The starting design is an antibody Fv, a paired heavy and light variable domain, set against the small ribosomal subunit protein uS15 from Verrucomicrobiota.

Target: MTQGIDKQQIIEDFKINPKDTGSSEVQIALVTARIKHLTGHLKLHPKDFHSRKGLIALTNLRRKHLNYLKKKDLEKYNDMLQRLSLRR

Starting design: VH: EVQLVESGAEVKKPGASVKVSCKASGYTFTDYRLHWVRQAPGQRLEWMGWINDSSGTTKYSQKFQDRVTITRDTSASTAYMELSSLRSEDTAIYYCARPRLFKGLDGDDDEEDTQSYWGQGTLVTVSS VL: QSALTQPASVSGSPGQSITISCTGTSSDVRFDNYVSWFQQHPGKAPKLMLYDVIDRPSGVSSRFSGSKSGNTASLTISGLQAEDEADYYCSSQRINGELVFGGGTKLTVL

Co-folded model of the target and the binder:
Amino acid sequence: MTQGIDKQQIIEDFKINPKDTGSSEVQIALVTARIKHLTGHLKLHPKDFHSRKGLIALTNLRRKHLNYLKKKDLEKYNDMLQRLSLRR
Amino acid sequence: EVQLVESGAEVKKPGASVKVSCKASGYTFTDYRLHWVRQAPGQRLEWMGWINDSSGTTKYSQKFQDRVTITRDTSASTAYMELSSLRSEDTAIYYCARPRLFKGLDGDDDEEDTQSYWGQGTLVTVSS
Amino acid sequence: QSALTQPASVSGSPGQSITISCTGTSSDVRFDNYVSWFQQHPGKAPKLMLYDVIDRPSGVSSRFSGSKSGNTASLTISGLQAEDEADYYCSSQRINGELVFGGGTKLTVL
């Protein structure tokens, strides 16, 4: 699933400091890229139930990270939604 | 009805600057980012950058980053694109555009946006 | 950084089907569900014809359909009509919101 996704570029774009590889911002961005991939895959392969299960898990993981960020820093949360083209 | 209305056409000399406005209506301005895209006559669309209308944070295309400044005025629901050190090859139509947003995970889940909205375009002519 | 690659032109006769390709990186096409297609008539702003590879906005004819395979997304126009003569652009949205456009394809209806 992750082959072809430019993980290093996503980390570079979303890091909060030069050494950041694991902040909420980076994790939300990485999970969003994986969600994008599975969503597109499932539009073309709607009966791939294994991938659908994975998409549900990733969506729940992103919700958890977003909820954490929202409680910790509402301004950063709103910024991330716009950067990732997500509705609140 | 979402609308993006851009300022009128401009004629500029080389070396000058131009500032194009994009007034938004029909939606909550600060909920969306806005893009600026230009098109020289007979040429392809070129992305110039976007602005987060809430925070004012910008991302610029590498090609334009040294000459473009994108700003907004939230009280006027208006975004601006300023391009400095104009050259004849900057002659183009400049568009503002609002992208689609995907369904969110928090609060009210809204219907997925199915439309992209573009301003009418602003012709900037750079001639000596 | 890389642009999406489209053919410079395609042509077809009224009633035929044509396909316009859009080739990019795995990140821009294969793994991205944000691939869109725009139609642009002379002097007009681009109009969204397809989004998310295969979906049509309200009011767009079902003659316009999309697909992708590997690093190539495709727009197919069936039942060509004179008014379909226009420039067509694919676009991809990177995760950070950055847009990447194809070079455009001029469709001529003969």

Every structure and binding outcome here is a computed prediction, with no experimental measurement behind it. Numbering runs sequentially along each chain. Binder residues are labelled heavy or light, and unlabelled residues belong to the target.

The heavy chain sits on the target's last helix, at Asp79, Gln82 and Arg83, and on the tail from Ser85 to Arg88. The light chain covers the helical stretch from Thr32 to Leu44 and reaches Asp13 and Phe14. Acidic binder residues pair with Lys43, Arg87 and Arg88.

## Candidate 1: light Gly97Leu

Light Gly97, in CDR-L3, only grazes Arg83. Introduced into this binder, Gly97Leu is a large setback for predicted binding. No reliable pose emerges, perhaps because leucine lacks room or the loop needs glycine's flexibility. The starting design remains the working design.

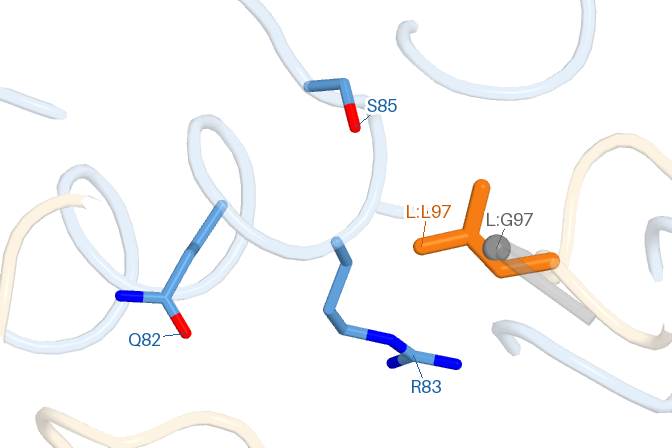
Light Gly97Leu near Gln82, Arg83 and Ser85, with the old side chain gray, the new one orange and target residues blue. Each close-up shows one of several predicted models, with close polar atoms joined by dashes; the text follows the consensus of the predictions, so the two can differ.

## Candidate 2: heavy Leu105His and light Gln93Trp

Heavy Leu105, in CDR-H3, has no stable contact, while light Gln93, in CDR-L3, hydrogen-bonds to Lys36 and Ser85. If both mutations were made, binding would probably be severely compromised. The complex cannot be placed with confidence, and the pair is dropped. Tryptophan may crowd a polar site, but either mutation could be responsible.

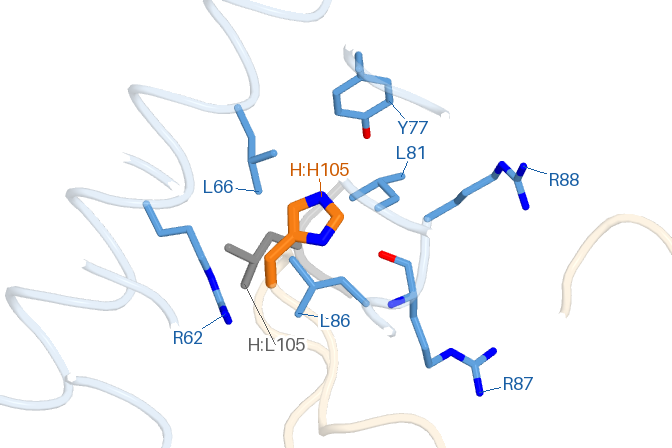
Heavy Leu105His, with Arg62, Leu66, Tyr77 and Leu86 among the target residues drawn.

## Candidate 3: light Ser27Gly and Asp55Ser

Light Ser27, in CDR-L1, brushes Gly4 and Asp6, and light Asp55, in CDR-L2, forms a salt bridge with Lys43. Once both mutations are introduced, the design becomes a weaker binder in prediction, with an uncertain pose. Losing the charge pair is a plausible cause, though the glycine may contribute. Neither is kept.

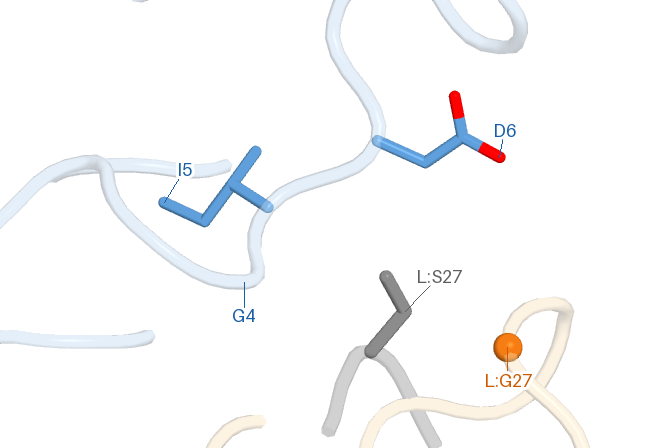
Light Ser27Gly laid onto the earlier pose, beside Gly4, Ile5 and Asp6.

## Candidate 4: heavy Asp53Thr

Heavy Asp53, in CDR-H2, makes only slight contact with Gln82. Introduced here, Asp53Thr is an improvement for predicted binding. Threonine hydrogen-bonds to Gln82 through both backbone and side chain. Heavy Asn52 trades its bond to Gln82 for one to the Asp79 backbone, and heavy Ser55 gains a bond to Asp79. A neutral hydroxyl probably suits this already acidic neighbourhood better than a carboxylate. This becomes the working design.

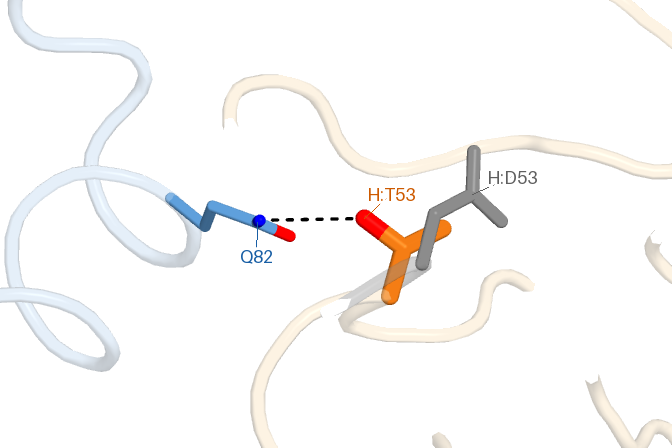
Heavy Asp53Thr beside Gln82.

## Candidate 5: light Gln93Arg

In the working design, light Gln93 lies only loosely against Lys36 and Ser85. If Gln93Arg were made, binding would probably be compromised. Arginine engages them no better, while heavy Asn52 loses its bond to the Asp79 backbone and heavy Leu105 its packing on Lys43. A long cation may sit poorly near Lys36. Glutamine stays.

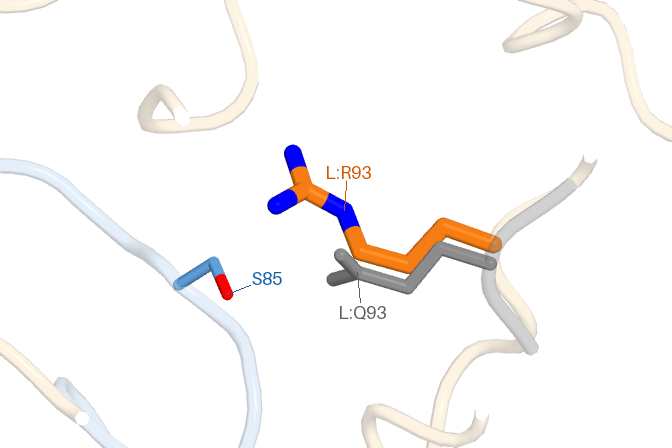
Light Gln93Arg near Ser85.

## Candidate 6: light Asn96Val

Light Asn96, in CDR-L3, packs against Asp13 and hydrogen-bonds to it. Once Asn96Val is introduced, the design is expected to bind more weakly. Valine keeps the packing but cannot donate a side-chain hydrogen bond, and new packing of heavy Arg33 on Arg83 apparently does not compensate. Asparagine stays.

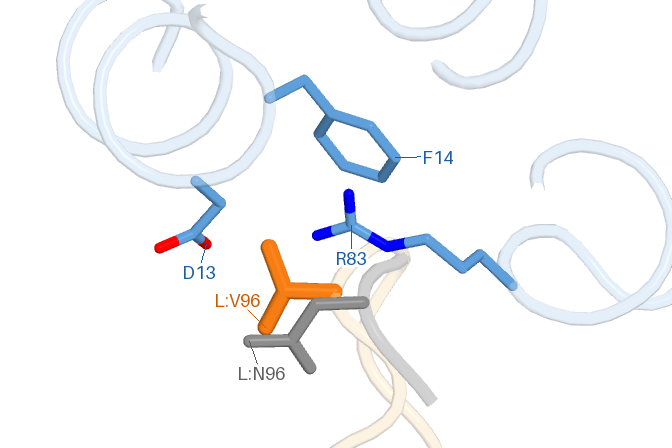
Light Asn96Val with Asp13, Phe14 and Arg83.

## Candidate 7: heavy Gly104Tyr and light Asn96Ser

Heavy Gly104, in CDR-H3, grazes Thr39, and light Asn96 holds Asp13. Together, these mutations are a large setback for predicted binding, and both are discarded. No dependable pose is found. Serine may be too short to reach Asp13, or tyrosine too large for the glycine's place, and the pair cannot distinguish these explanations.

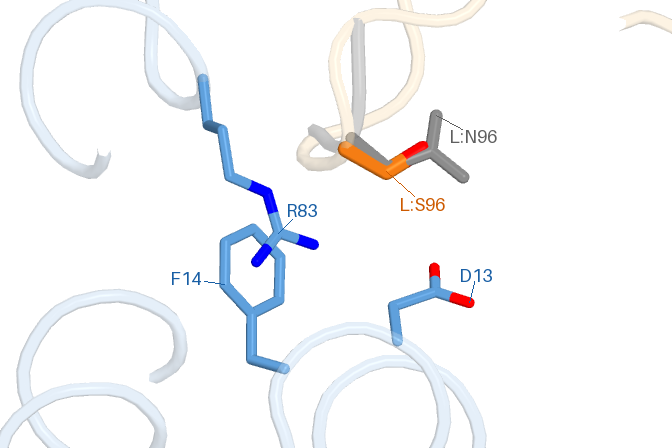
Light Asn96Ser with Asp13, Phe14 and Arg83.

## Candidate 8: heavy Thr30Pro and Asp110Tyr

Heavy Thr30, in CDR-H1, bonds to Gln82 through its backbone, and heavy Asp110, in CDR-H3, now only skims Arg87. If both mutations were made, binding would probably suffer. The pose shifts: the tyrosine gains a backbone bond to Arg87 and the light chain adds contacts, but the proline scarcely reaches Gln82. Heavy Asp31 also loses its salt bridge with Arg88, and heavy Arg33 and Asn52 each lose a bond. These losses seem to outweigh the gains, whichever mutation causes them. Neither is kept.

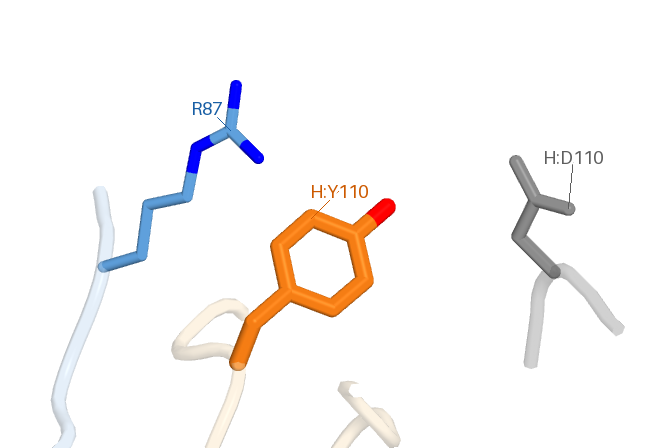
Heavy Asp110Tyr beside Arg87, with the old binder laid onto the new pose.

## Candidate 9: heavy Asn52Thr and light Asn33Tyr

Heavy Asn52, in CDR-H2, hydrogen-bonds to Asp79 and packs on Gln82, while light Asn33, in CDR-L1, has no lasting contact. Once both mutations are introduced, the design becomes a much tighter binder in prediction.

The threonine keeps a bond to Asp79 and packs on both Asp79 and Gln82. Nearby, heavy Thr57 gains a bond to Asp79 and heavy Trp50 packs on Arg83. The tyrosine lies across Gly40, His41 and Leu44, where glycine's lack of a side chain plausibly leaves room for a flat ring. Both sites look improved, so neither takes sole credit. This becomes the working design.

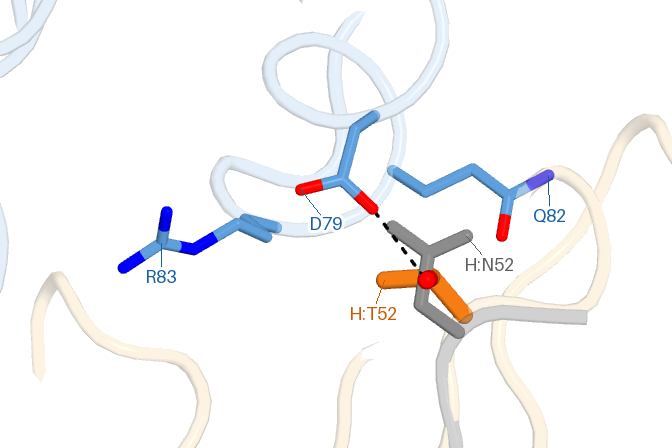
Heavy Asn52Thr with Asp79, Gln82 and Arg83.

## Candidate 10: heavy Ser54Asn

Heavy Ser54, in CDR-H2, lightly touches Asn78, Asp79 and Gln82. Introduced into this binder, Ser54Asn is a neutral change for predicted binding. Asparagine bonds to the Asn78 backbone and packs on Asn78 and Gln82, but heavy Ser55 loses its bond to Asp79 and its packing on Glu75. The exchange appears to cancel out, and serine stays.

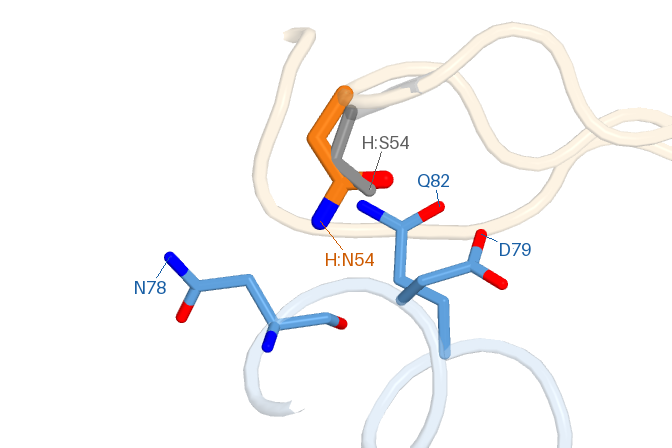
Heavy Ser54Asn with Asn78, Asp79 and Gln82.

## Candidate 11: heavy Thr52Ser

Heavy Thr52 bonds to Asp79 and packs on Asp79 and Gln82. If Thr52Ser were made, binding would probably be compromised. Serine hydrogen-bonds to both residues but packs on neither. This suggests that threonine's methyl group is worth more here than an extra hydrogen bond, and threonine stays.

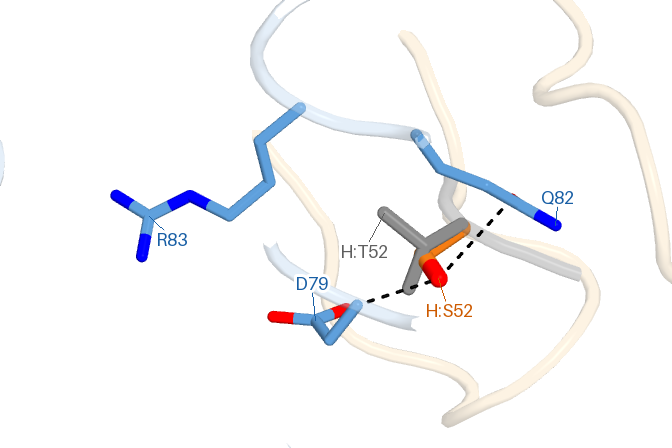
Heavy Thr52Ser with Asp79, Gln82 and Arg83.

## Candidate 12: heavy Asp113Glu

Heavy Asp113, in CDR-H3, forms a salt bridge with Arg87. With Asp113Glu, the design is predicted to bind neither more tightly nor more weakly. The bridge survives, presumably because arginine can adjust to either length of acid. Aspartate is retained.

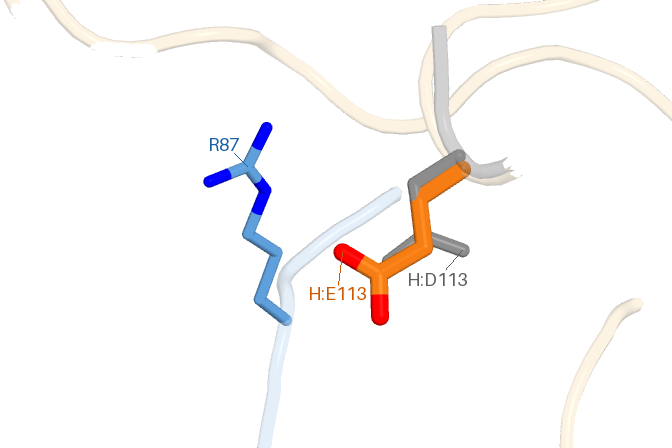
Heavy Asp113Glu beside Arg87.

## Candidate 13: heavy Asp109Tyr

Heavy Asp109, in CDR-H3, makes no consistent contact. Introduced here, Asp109Tyr is neutral for predicted binding. The ring packs on Arg87, but contact with this probably exposed tail residue seems to add little. The mutation is not kept.

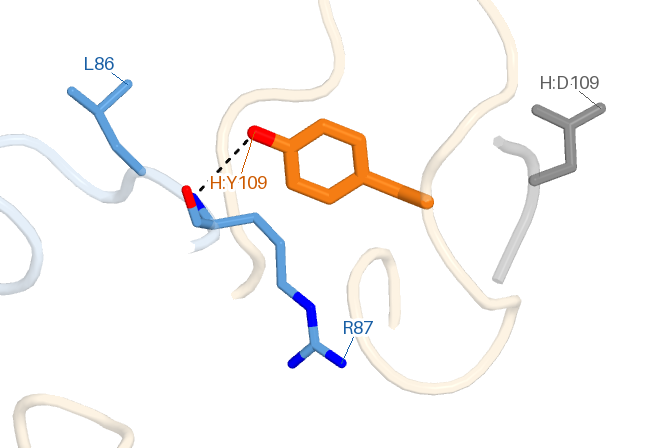
Heavy Asp109Tyr near Leu86 and Arg87, with the old binder laid onto the new pose.

## Candidate 14: heavy Ser54Asn and Asp109Tyr

Heavy Ser54 again starts with light contacts around Asn78, and heavy Asp109 with nothing stable. If both mutations were made, binding would probably be essentially untouched. Each repeats the contacts it makes alone, and heavy Ser55 again loses its bond to Asp79. The two show no sign of cooperating, and the working design stands.

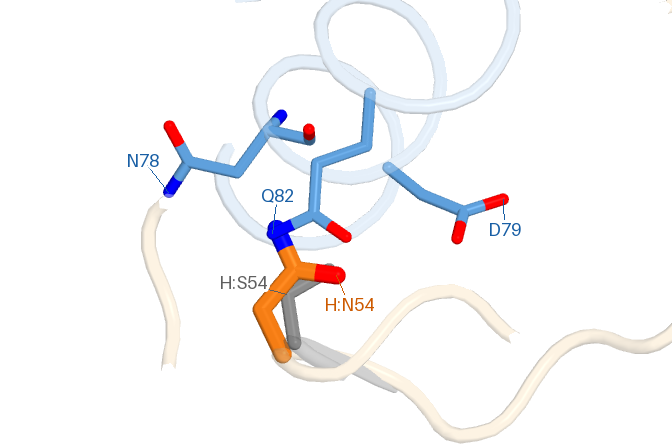
Heavy Ser54Asn in the double mutant, with Asn78, Asp79 and Gln82.

## Candidate 15: heavy Gly107Asp and Asp109Tyr

Neither of these CDR-H3 residues holds the target steadily. Once both mutations are introduced, predicted binding is about the same. The tyrosine again packs on Arg87 and the new aspartate finds no partner, suggesting that this stretch is peripheral. Neither is carried forward.

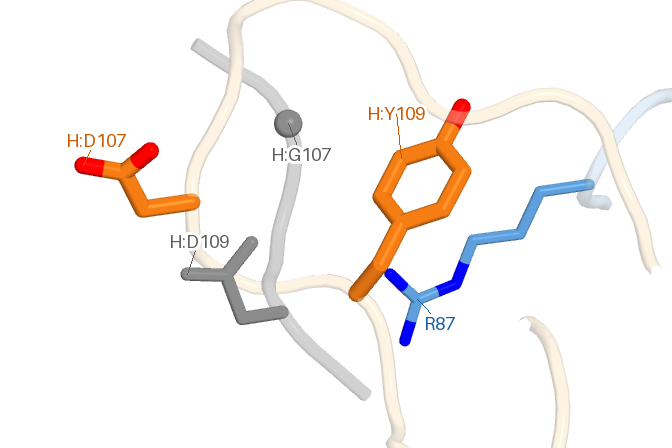
Heavy Asp109Tyr and Gly107Asp near Arg87.

## Candidate 16: light Arg30Lys

Light Arg30, in CDR-L1, packs on Gln3 and Gly4. Introduced into this binder, Arg30Lys is a neutral change for predicted binding. Lysine keeps the charge and the Gly4 contact, so the lost contact with Gln3 probably matters little. Arginine stays.

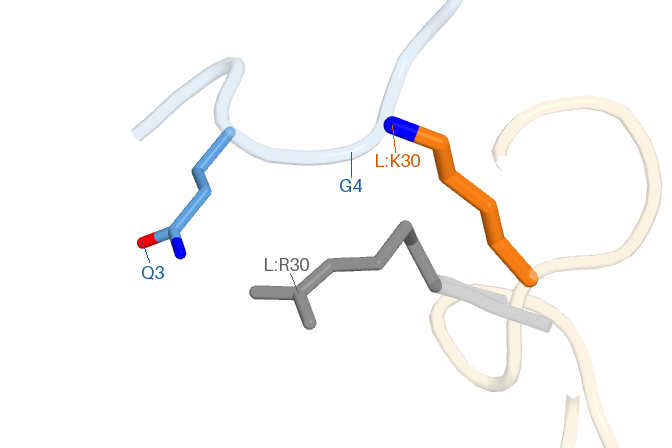
Light Arg30Lys with Gln3 and Gly4.

## Candidate 17: heavy Arg33Ala and Gly107Asp

Heavy Arg33, in CDR-H1, hydrogen-bonds to Ser85 and the backbones of Gln82 and Arg83, while heavy Gly107 has no stable partner. If both mutations were made, binding would probably change little. Alanine offers only a backbone bond to Gln82, and the aspartate grazes Arg87. Light Gln93 loses its bond to Ser85, while heavy Phe102 gains packing on Leu86. The contacts do not readily explain why so much can be lost. The pair is not kept.

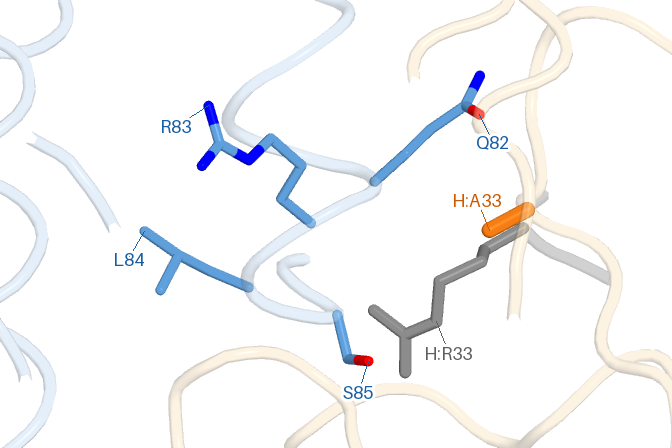
Heavy Arg33Ala with Gln82, Arg83, Leu84 and Ser85.

## Candidate 18: heavy Arg100Gly

Heavy Arg100, in CDR-H3, just brushes Ser85. With Arg100Gly, the design is expected to be neither a tighter nor a weaker binder. Glycine makes the same marginal contact, so the side chain probably contributes little. The working design is unchanged.

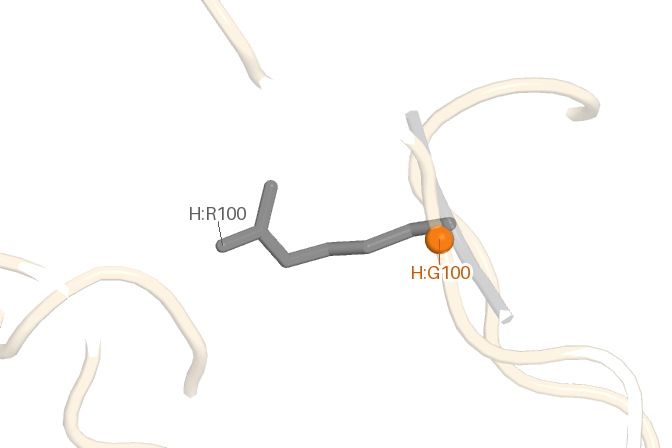
Heavy Arg100Gly, with no target residue close enough to draw.

## The resulting design

Candidate 9 is the best overall, carrying heavy Asn52Thr, heavy Asp53Thr and light Asn33Tyr. Its interface is modelled with confidence, and it is predicted to bind far better than the starting design.

Final design: VH: EVQLVESGAEVKKPGASVKVSCKASGYTFTDYRLHWVRQAPGQRLEWMGWITTSSGTTKYSQKFQDRVTITRDTSASTAYMELSSLRSEDTAIYYCARPRLFKGLDGDDDEEDTQSYWGQGTLVTVSS VL: QSALTQPASVSGSPGQSITISCTGTSSDVRFDYYVSWFQQHPGKAPKLMLYDVIDRPSGVSSRFSGSKSGNTASLTISGLQAEDEADYYCSSQRINGELVFGGGTKLTVL

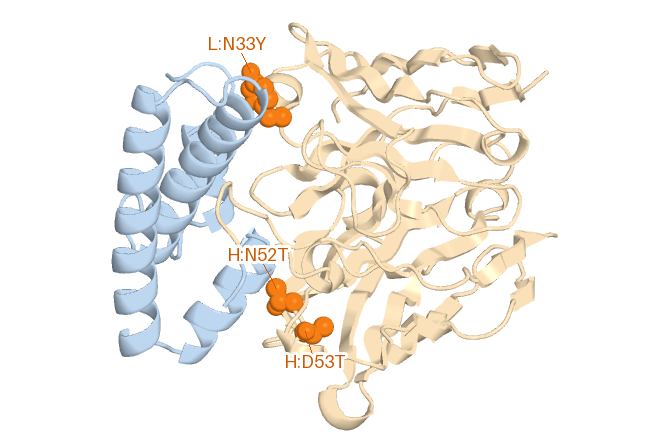
The final complex, with the target pale blue, the binder pale orange and side chains that differ from the start as orange spheres.

The predictions favor small, neutral hydroxyl side chains against Asp79 and Gln82, particularly threonine at heavy 52 and 53. They favor a hydrogen-bond donor such as light Asn96 facing Asp13. An aromatic at light 33 appears to suit Gly40, His41 and Leu44, although it is never tested alone.

The best model also places hydrophobic heavy Leu101 along the tail, and heavy Phe102, heavy Leu105 and light Ile95 against the helical face from Thr32 to Lys43. Acids meet the basic residues: light Asp52 and Asp55 at Lys43, heavy Asp31 at Arg88, and either aspartate or glutamate at heavy 113 for Arg87.

The predictions argue against leucine at light 97, arginine at light 93, valine at light 96 and serine at heavy 52. From paired mutations only, they also caution against tryptophan at light 93, bulk at heavy 104, proline at heavy 30 and removing the charge at light 55. Extra contacts from heavy 54 or 109 bring no predicted gain.